# Reshaping a minibinder for an iron-containing alcohol dehydrogenase-like protein

The target was an Fe-containing alcohol dehydrogenase-like C-terminal domain-containing protein from Thermodesulfobacteriota.

Target sequence: MIEHSLSALYDIAHGAGLSIVIPGWMAYKAEQQPAKFAQFAERVFGCNEGDEQERAQAGIAALKGWFAKIDSPVTLEAGGIPAGDIPAIAENATMLAQKWGLTEYSNDVIASILKRCC

Starting minibinder: AEILELLLDYFRVYREIKKKQEKLQRKAKRKRRKGKNEKRVKRIIRKALKIMAKAFPYFVANWENPDRKKIRKLIRKARRLLRKI

Predicted structure:
Amino acid sequence: MIEHSLSALYDIAHGAGLSIVIPGWMAYKAEQQPAKFAQFAERVFGCNEGDEQERAQAGIAALKGWFAKIDSPVTLEAGGIPAGDIPAIAENATMLAQKWGLTEYSNDVIASILKRCC
Amino acid sequence: AEILELLLDYFRVYREIKKKQEKLQRKAKRKRRKGKNEKRVKRIIRKALKIMAKAFPYFVANWENPDRKKIRKLIRKARRLLRKI
Repeated sequence: MIEHSLSALYDIAHGAGLSIVIPGWMAYKAEQQPAKFAQFAERVFGCNEGDEQERAQAGIAALKGWFAKIDSPVTLEAGGIPAGDIPAIAENATMLAQKWGLTEYSNDVIASILKRCC
Repeated sequence: AEILELLLDYFRVYREIKKKQEKLQRKAKRKRRKGKNEKRVKRIIRKALKIMAKAFPYFVANWENPDRKKIRKLIRKARRLLRKI
């Protein structure tokens, strides 16, 4: 059930575009809850400098580099999606998320996640 | 810690699928015909990518307490497909 609402958003953004949206979502979530993402950054990429937030964001950047090394897109532009499309994508995704009761994912939140994918 | 291990496992599987997809595209650019095997590999890659796209919402929807069994099942399904190529 939940899979259909958010999967439709990511399918619309191109199926091969998960390397675009995953880091953007992680950046958004790490802003709220950096500890787990800092631990991920330390363990996987050796990002040991700075505070928890700085380490979390460094690990997400390293993850993007990890995908970029194999030519997987890590930005909306690289995936052929202009930033000007963000409002329309966010509006459609918000309707689906709210239909399935995902109240955290308001229009502003989804637009913020997509902006972090730039 | 368990959610981090699932997330890392997810990224490893997804990255391997993408590596094989890029390898397949490079072969096609060289205009070498692999025929039946190339079509089979492309189909398996598409299926694996679809499964990974299905799994990601389970991380997003309830990050504090995700359906770990569902995520693990989907990752395993994608990994089984990946082993065929």

All structures and binding effects described here were predicted by computer, and none was measured in an experiment.

## Along the binder's two helices

The first mutant changed the binder's leucine 4 to glycine and phenylalanine 59 to tryptophan, giving a large predicted loss. In the parent, Leu4 on helix 1 lay against target Lys36 and Gln39, while Phe59 on helix 2 grazed target Trp25. The mutant could not be placed reliably on the target. Glycine removes side-chain packing and can loosen a helix, but the bulkier tryptophan may also have contributed.

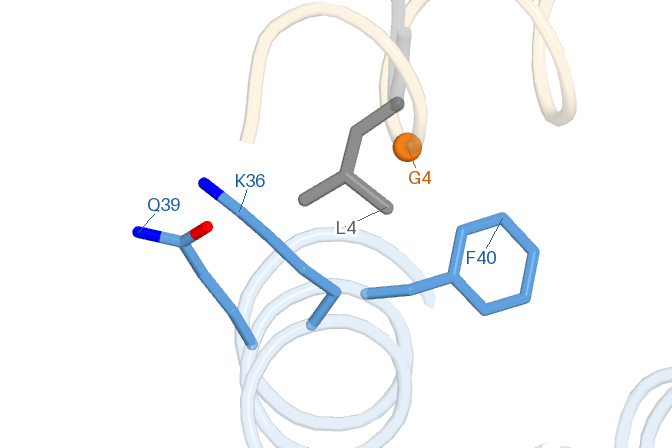
Leucine 4 to glycine, overlaid on the parent's pose, with the old side chain in gray, the new residue in orange and target Lys36, Gln39 and Phe40 in blue. These views use one predicted model apiece and draw its polar contacts as dashes; the description keeps to bonds found in a majority of the models.

Leucine 4 to valine with tyrosine 14 to arginine also produced a large predicted loss. Tyr14, on helix 1, had packed against target Leu18, Ser19 and Phe67 and hydrogen-bonded to the Leu18 backbone. No dependable binding position emerged, possibly because a charged side chain suits that largely nonpolar site poorly.

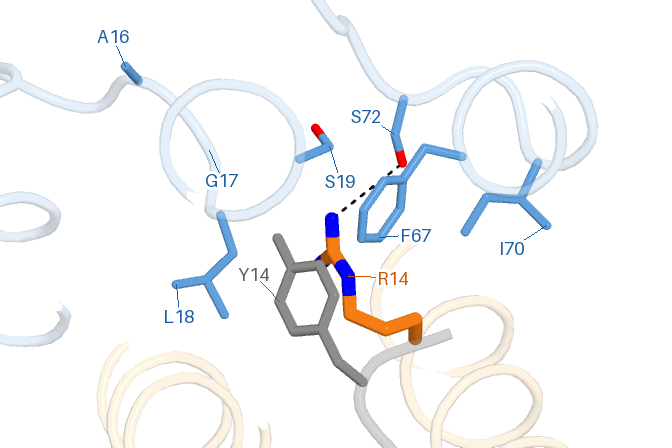
Tyrosine 14 to arginine, near target Leu18, Ser19 and Phe67.

A large predicted loss followed from leucine 7 to isoleucine with methionine 52 to tyrosine. Leu7 had only brushed target Met26, and Met52 on helix 2 had been similarly marginal at target Leu18. Such light contacts do not explain why the mutant's placement became uncertain.

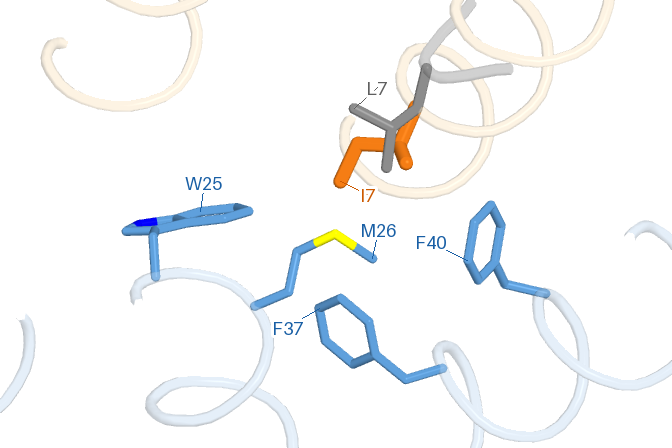
Leucine 7 to isoleucine, beside target Trp25, Met26, Phe37 and Phe40.

Changing alanine 1 to tyrosine and tyrosine 14 to phenylalanine brought a predicted loss. At the binder's tip, Tyr1 scarcely reached the target. Phe14 kept a ring against target Leu18 and Phe67 and added Trp66, but had no hydroxyl for the backbone hydrogen bond, which may account for some of the cost.

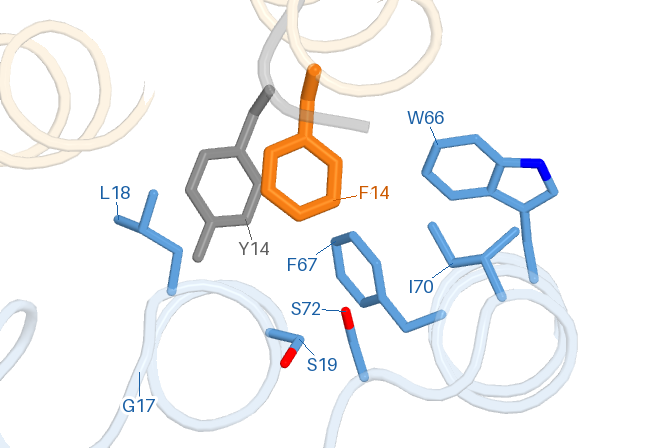
Tyrosine 14 to phenylalanine, among target Leu18, Ser19, Trp66 and Phe67.

On helix 2, phenylalanine 56 to tyrosine and alanine 61 to glutamate led to a predicted loss. Phe56 had rested on target Leu18, Ile22 and Trp25, whereas Tyr56 met Leu6, Ile22 and Met26 as the binder shifted. Glu61 stayed against target Ile2. The added hydroxyl may have been awkward on such a greasy surface.

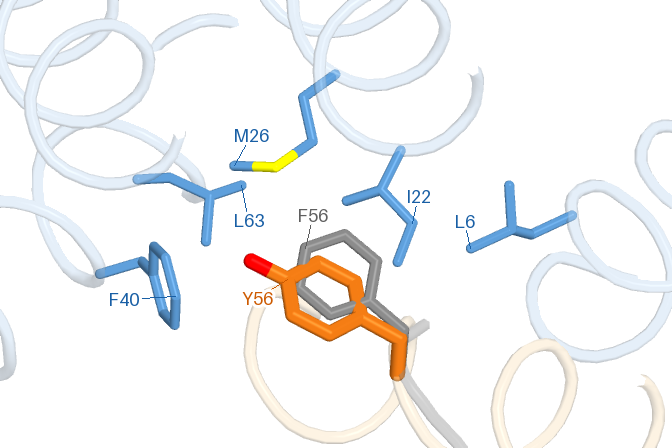
Phenylalanine 56 to tyrosine, with the parent overlaid on the new pose, near target Leu6, Ile22 and Met26.

Tyrosine 14 to asparagine, paired with alanine 53 to valine, caused a large predicted loss. Ala53 had only skimmed target Leu18, and the mutant yielded no trustworthy complex. Asparagine can form hydrogen bonds, but was probably too short and polar to replace the ring.

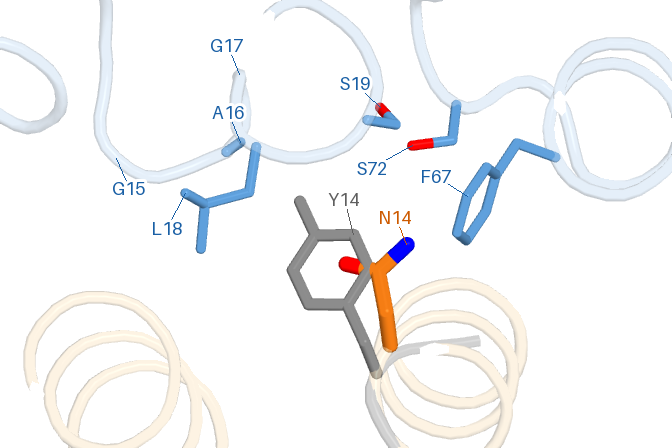
Tyrosine 14 to asparagine, overlaid on the parent's pose beside target Leu18, Ser19 and Phe67.

## The loop after helix 2 and the aromatic core

Tyrosine 10 to phenylalanine, arginine 15 to methionine and tryptophan 63 to phenylalanine together delivered a large predicted gain. On helix 1, Phe10 still lay against target Ile22, while Met15 kept arginine's packing on target Trp66 without its backbone hydrogen bond or its contact with Ile70. In the loop, Phe63 retained target Trp25, Lys29 and Phe37, gave up a hydrogen bond to Gln33 and reached Lys36. Binder Tyr14 now bonded to the backbone of target Ser19.

Each substitution removed a polar or charged group, which plausibly suited this hydrophobic face, although none can be credited alone. This mutant became the parent.

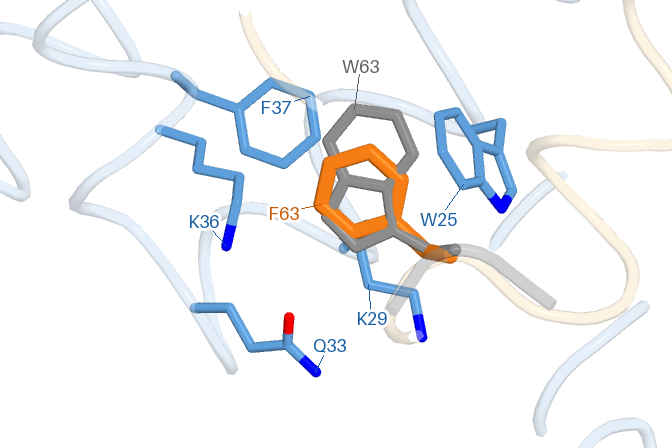
Tryptophan 63 to phenylalanine, among target Trp25, Lys29, Gln33, Lys36 and Phe37.

The next mutant combined lysine 18 to alanine, tyrosine 58 to leucine and phenylalanine 63 to tryptophan, for a large predicted loss. Trp63 recovered its bond to target Gln33. However, Ala18 lacked lysine's packing on target Trp66 and hydrogen bond to Ser72, and Leu58 lacked tyrosine's packing on target Ile2 and hydrogen bond to Glu3. Losing these outer contacts may have outweighed the restored bond.

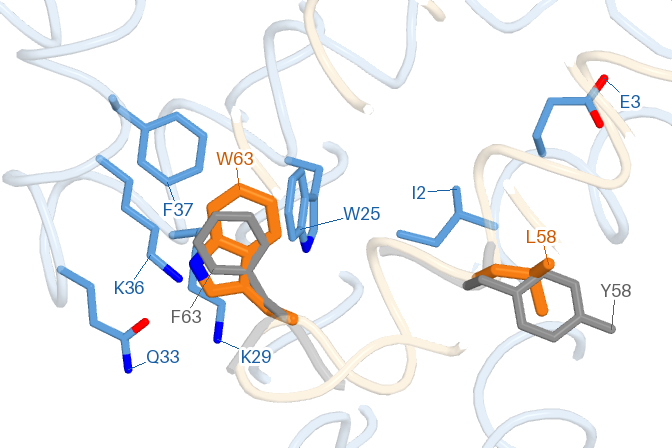
Phenylalanine 63 to tryptophan and tyrosine 58 to leucine, with target Ile2, Glu3, Trp25 and Gln33.

Tyrosine 14 to leucine with glutamate 64 to glycine registered a large predicted loss. The substitutions removed the ring beside target Leu18, Ile22 and Phe67, along with the loop side chain that hydrogen-bonded to target Gln33. Either could explain the lack of a convincing bound arrangement.

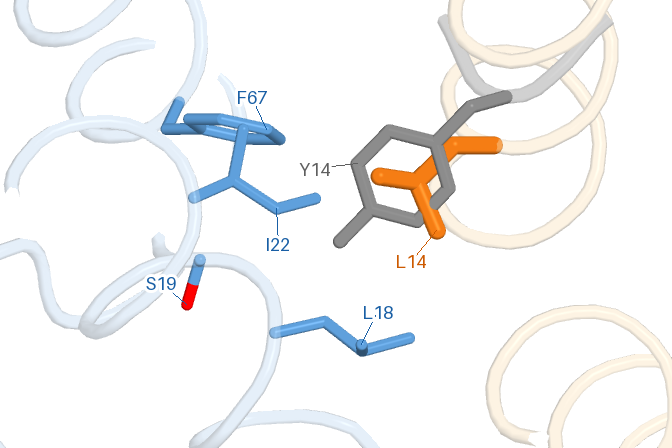
Tyrosine 14 to leucine, beside target Leu18, Ser19, Ile22 and Phe67.

With arginine 12 to histidine and phenylalanine 56 to arginine, the predicted loss was again large. Replacing Arg12 might have eased repulsion from target Arg43, but Arg56 brought a charge to the position facing target Leu18, Val21, Ile22 and Trp25. That mismatch seems the likelier reason the binder had no clear placement.

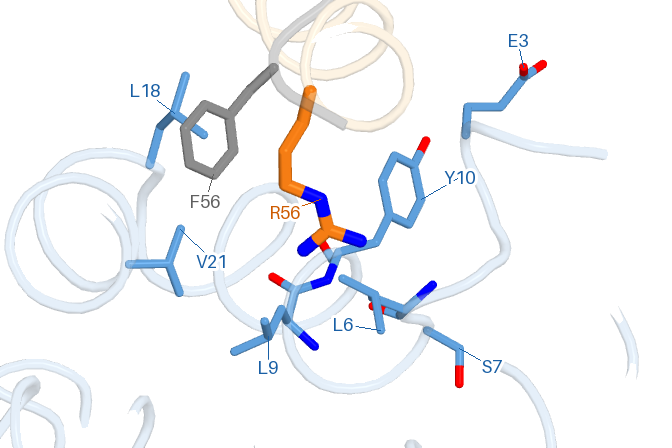
Phenylalanine 56 to arginine, overlaid on the parent's pose near target Leu6, Leu18 and Val21.

Isoleucine 3 to valine, leucine 8 to tyrosine and phenylalanine 11 to glutamate resulted in a large predicted loss. Ile3 had touched target Lys36, Leu8 had met target Phe40 and Arg43, and Phe11 had sat among target Ile22, Met26, Phe40 and Leu63. Burying glutamate in that nonpolar pocket would probably be costly, though the modelled complex was too uncertain to show it.

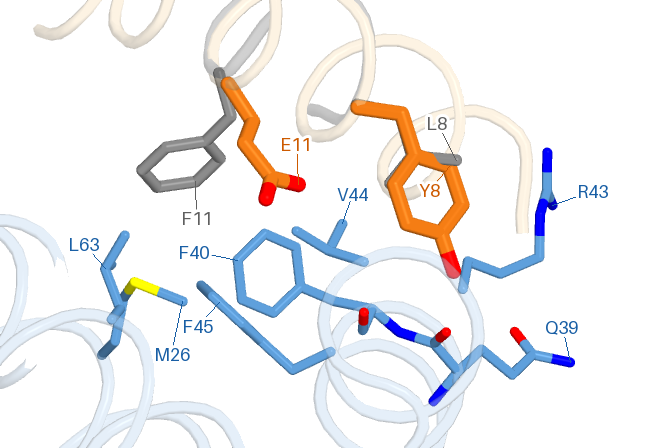
Phenylalanine 11 to glutamate and leucine 8 to tyrosine, overlaid on the parent's pose near target Met26, Phe40, Arg43 and Leu63.

## Around target Trp25, Phe40 and Trp66

Leucine 7 to phenylalanine and glutamate 22 to tyrosine yielded a predicted gain. Where Leu7 had hardly reached target Phe37, Phe7 packed against it and against Trp25 and Met26. Farther along helix 1, Tyr22 kept target Ile70 and added Asp71, removing a negative charge near that acidic residue. Binder Glu64 also formed a salt bridge with target Lys36. Fuller packing and better charge matching may both have helped, and this mutant became the parent.

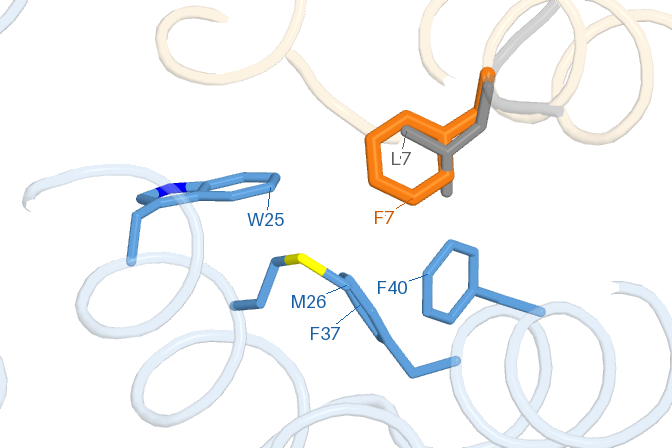
Leucine 7 to phenylalanine, beside target Trp25, Met26, Phe37 and Phe40.

Changing tyrosine 14 to histidine, phenylalanine 56 to methionine and phenylalanine 59 to isoleucine gave a large predicted loss. His14 lost the hydrogen bond to target Ser19 and the packing on Ile22. Met56 reached target Leu9 and Ala13 but left Trp25, which Ile59 only grazed. The original rings at 14 and 56 probably fitted their sites more closely.

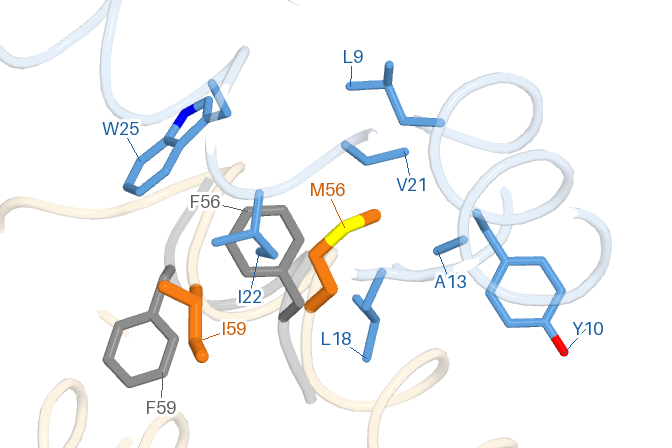
Phenylalanine 56 to methionine and phenylalanine 59 to isoleucine, near target Leu18, Val21, Ile22 and Trp25.

For isoleucine 3 to phenylalanine, methionine 15 to phenylalanine and tyrosine 22 to valine, the result was a predicted loss. Phe3 stayed on target Lys36 and Phe15 added target Leu63, but Val22 no longer reached target Asp71, and binder Glu64 lost its salt bridge. The extra aromatic bulk apparently did not compensate.

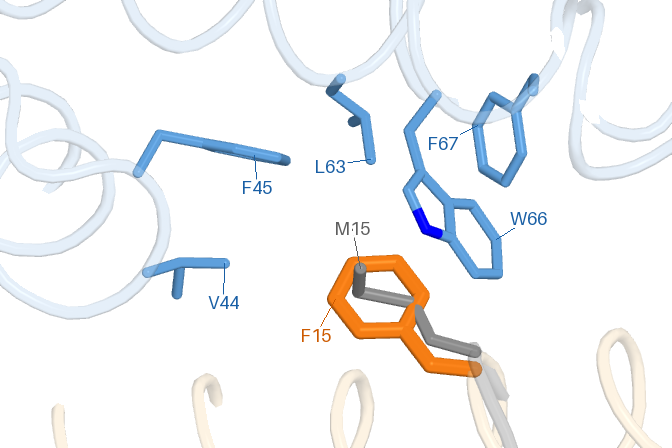
Methionine 15 to phenylalanine, among target Val44, Leu63 and Trp66.

Leucine 8 to isoleucine with lysine 50 to arginine left predicted binding essentially unchanged. Ile8 traded target Phe40 for Val44 while keeping Arg43, and Arg50 lay against target His14 as lysine had. These conservative substitutions seemed merely to redistribute packing, and the parent was retained.

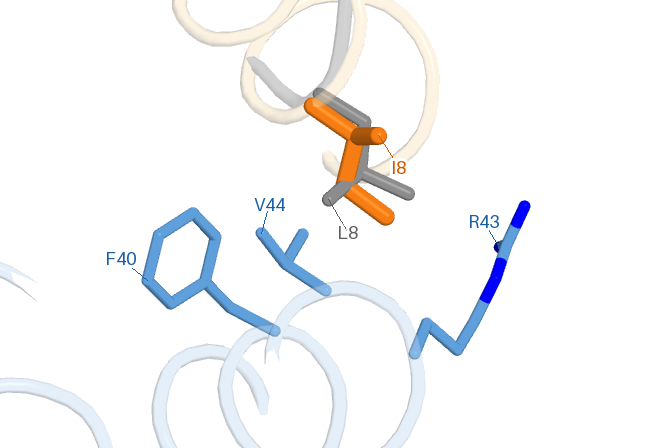
Leucine 8 to isoleucine, beside target Phe40, Arg43 and Val44.

## Near target Leu18 and Ile70

Phenylalanine 11 to isoleucine, tyrosine 14 to phenylalanine and tyrosine 58 to isoleucine made no appreciable predicted difference. Ile11 kept only target Phe40, and the hydrogen bonds from binder positions 14 and 58 disappeared. Phe14 preserved the ring packing, however, and Met15 gained target Phe45 and Leu63, perhaps offsetting the missing contacts. The substitutions were not carried forward.

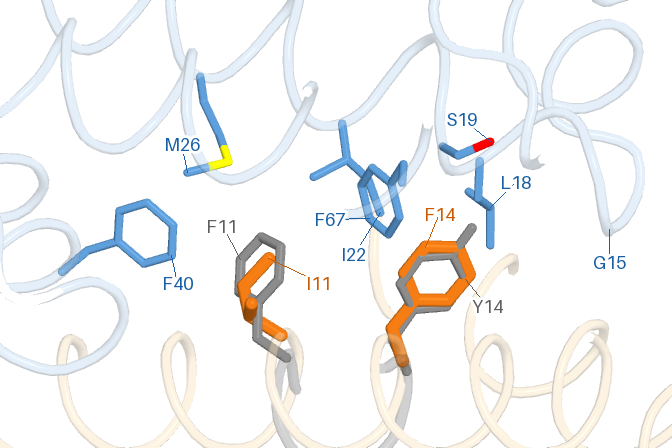
Tyrosine 14 to phenylalanine and phenylalanine 11 to isoleucine, with target Leu18, Ile22, Phe40 and Phe67.

Lysine 19 to histidine with tyrosine 22 to phenylalanine was predicted to be neutral, leaving the parent in place. His19 only brushed target Trp66, where lysine had packed, and Phe22 held target Ile70 without Asp71. Binder Glu64 also lost its salt bridge, suggesting that these particular contacts were dispensable.

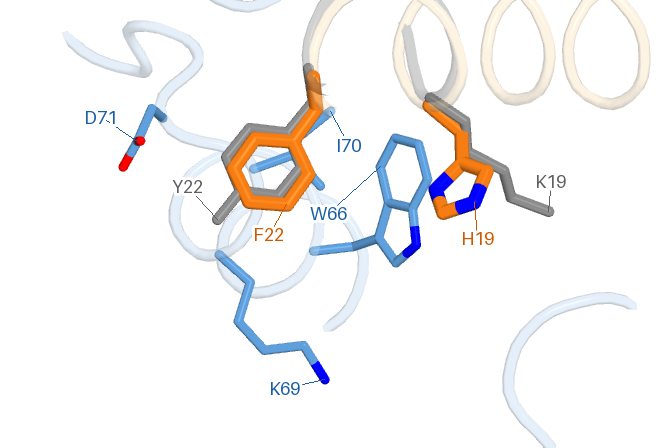
Tyrosine 22 to phenylalanine and lysine 19 to histidine, near target Trp66, Ile70 and Asp71.

Tyrosine 14 to phenylalanine, alanine 53 to methionine and glutamate 64 to arginine amounted to a predicted loss. Phe14 kept its packing without the hydrogen bond, and Met53 met target His14 and Leu18 instead of Ala13. Arg64 rested on target Gln33, unable to pair with Lys36. Reversing the charge near that lysine may have hurt, but the effects cannot be separated.

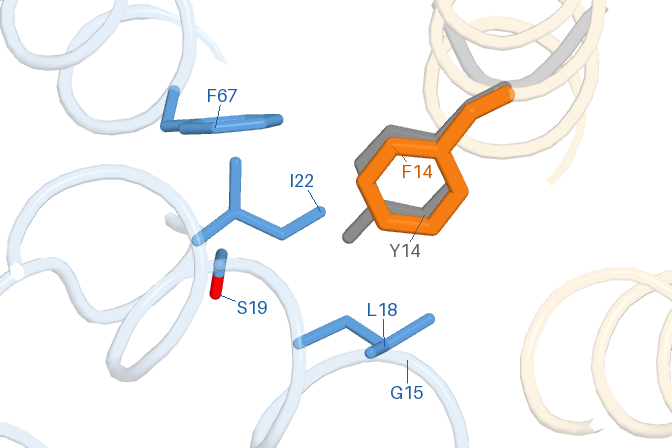
Tyrosine 14 to phenylalanine, beside target Leu18, Ser19, Ile22 and Phe67.

## The interface as a whole

The best design carried Phe7, Phe10, Met15, Tyr22 and Phe63, which together gave a large predicted gain over the starting minibinder.

Best sequence: AEILELFLDFFRVYMEIKKKQYKLQRKAKRKRRKGKNEKRVKRIIRKALKIMAKAFPYFVANFENPDRKKIRKLIRKARRLLRKI

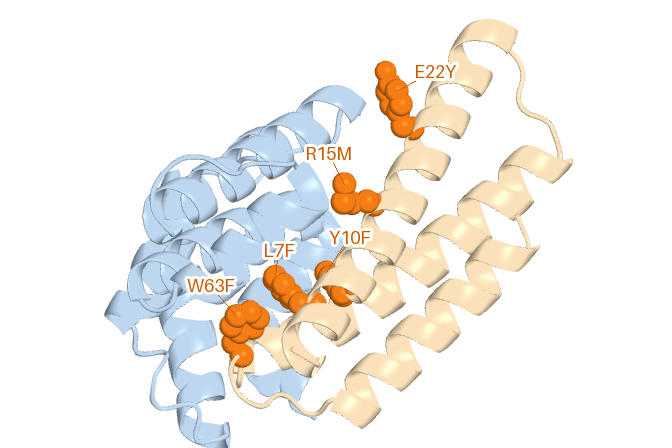
The final complex, with the target in pale blue, the binder in pale orange and side chains that differ from the start as orange spheres.

The predictions favored a broad hydrophobic face on the binder. Phe7, Phe10, Phe11 and Phe56 covered the target patch around Ile22, Trp25 and Met26, with Phe63 against target Trp25 and Phe37 and Met15 against target Trp66. Binder position 14 did best with a six-membered aromatic ring. Tyrosine, which also bonded to the target backbone, was the safest choice, although phenylalanine was tolerated in one combination.

Toward the edges, the predictions favored an aromatic residue at binder position 22 against target Ile70 and, more tentatively, keeping binder Leu4, Lys18 and Glu64. Positions 8, 11 and 58 each accepted isoleucine in a combined mutant.

Designs fared poorly with charges at binder positions 11, 14 or 56, smaller side chains at 14, other replacements for Phe56, or glycine at 4 or 64. Because every substitution came with others, these patterns remain inferences, but they favor filling the target's nonpolar surface closely and keeping charge at the rim.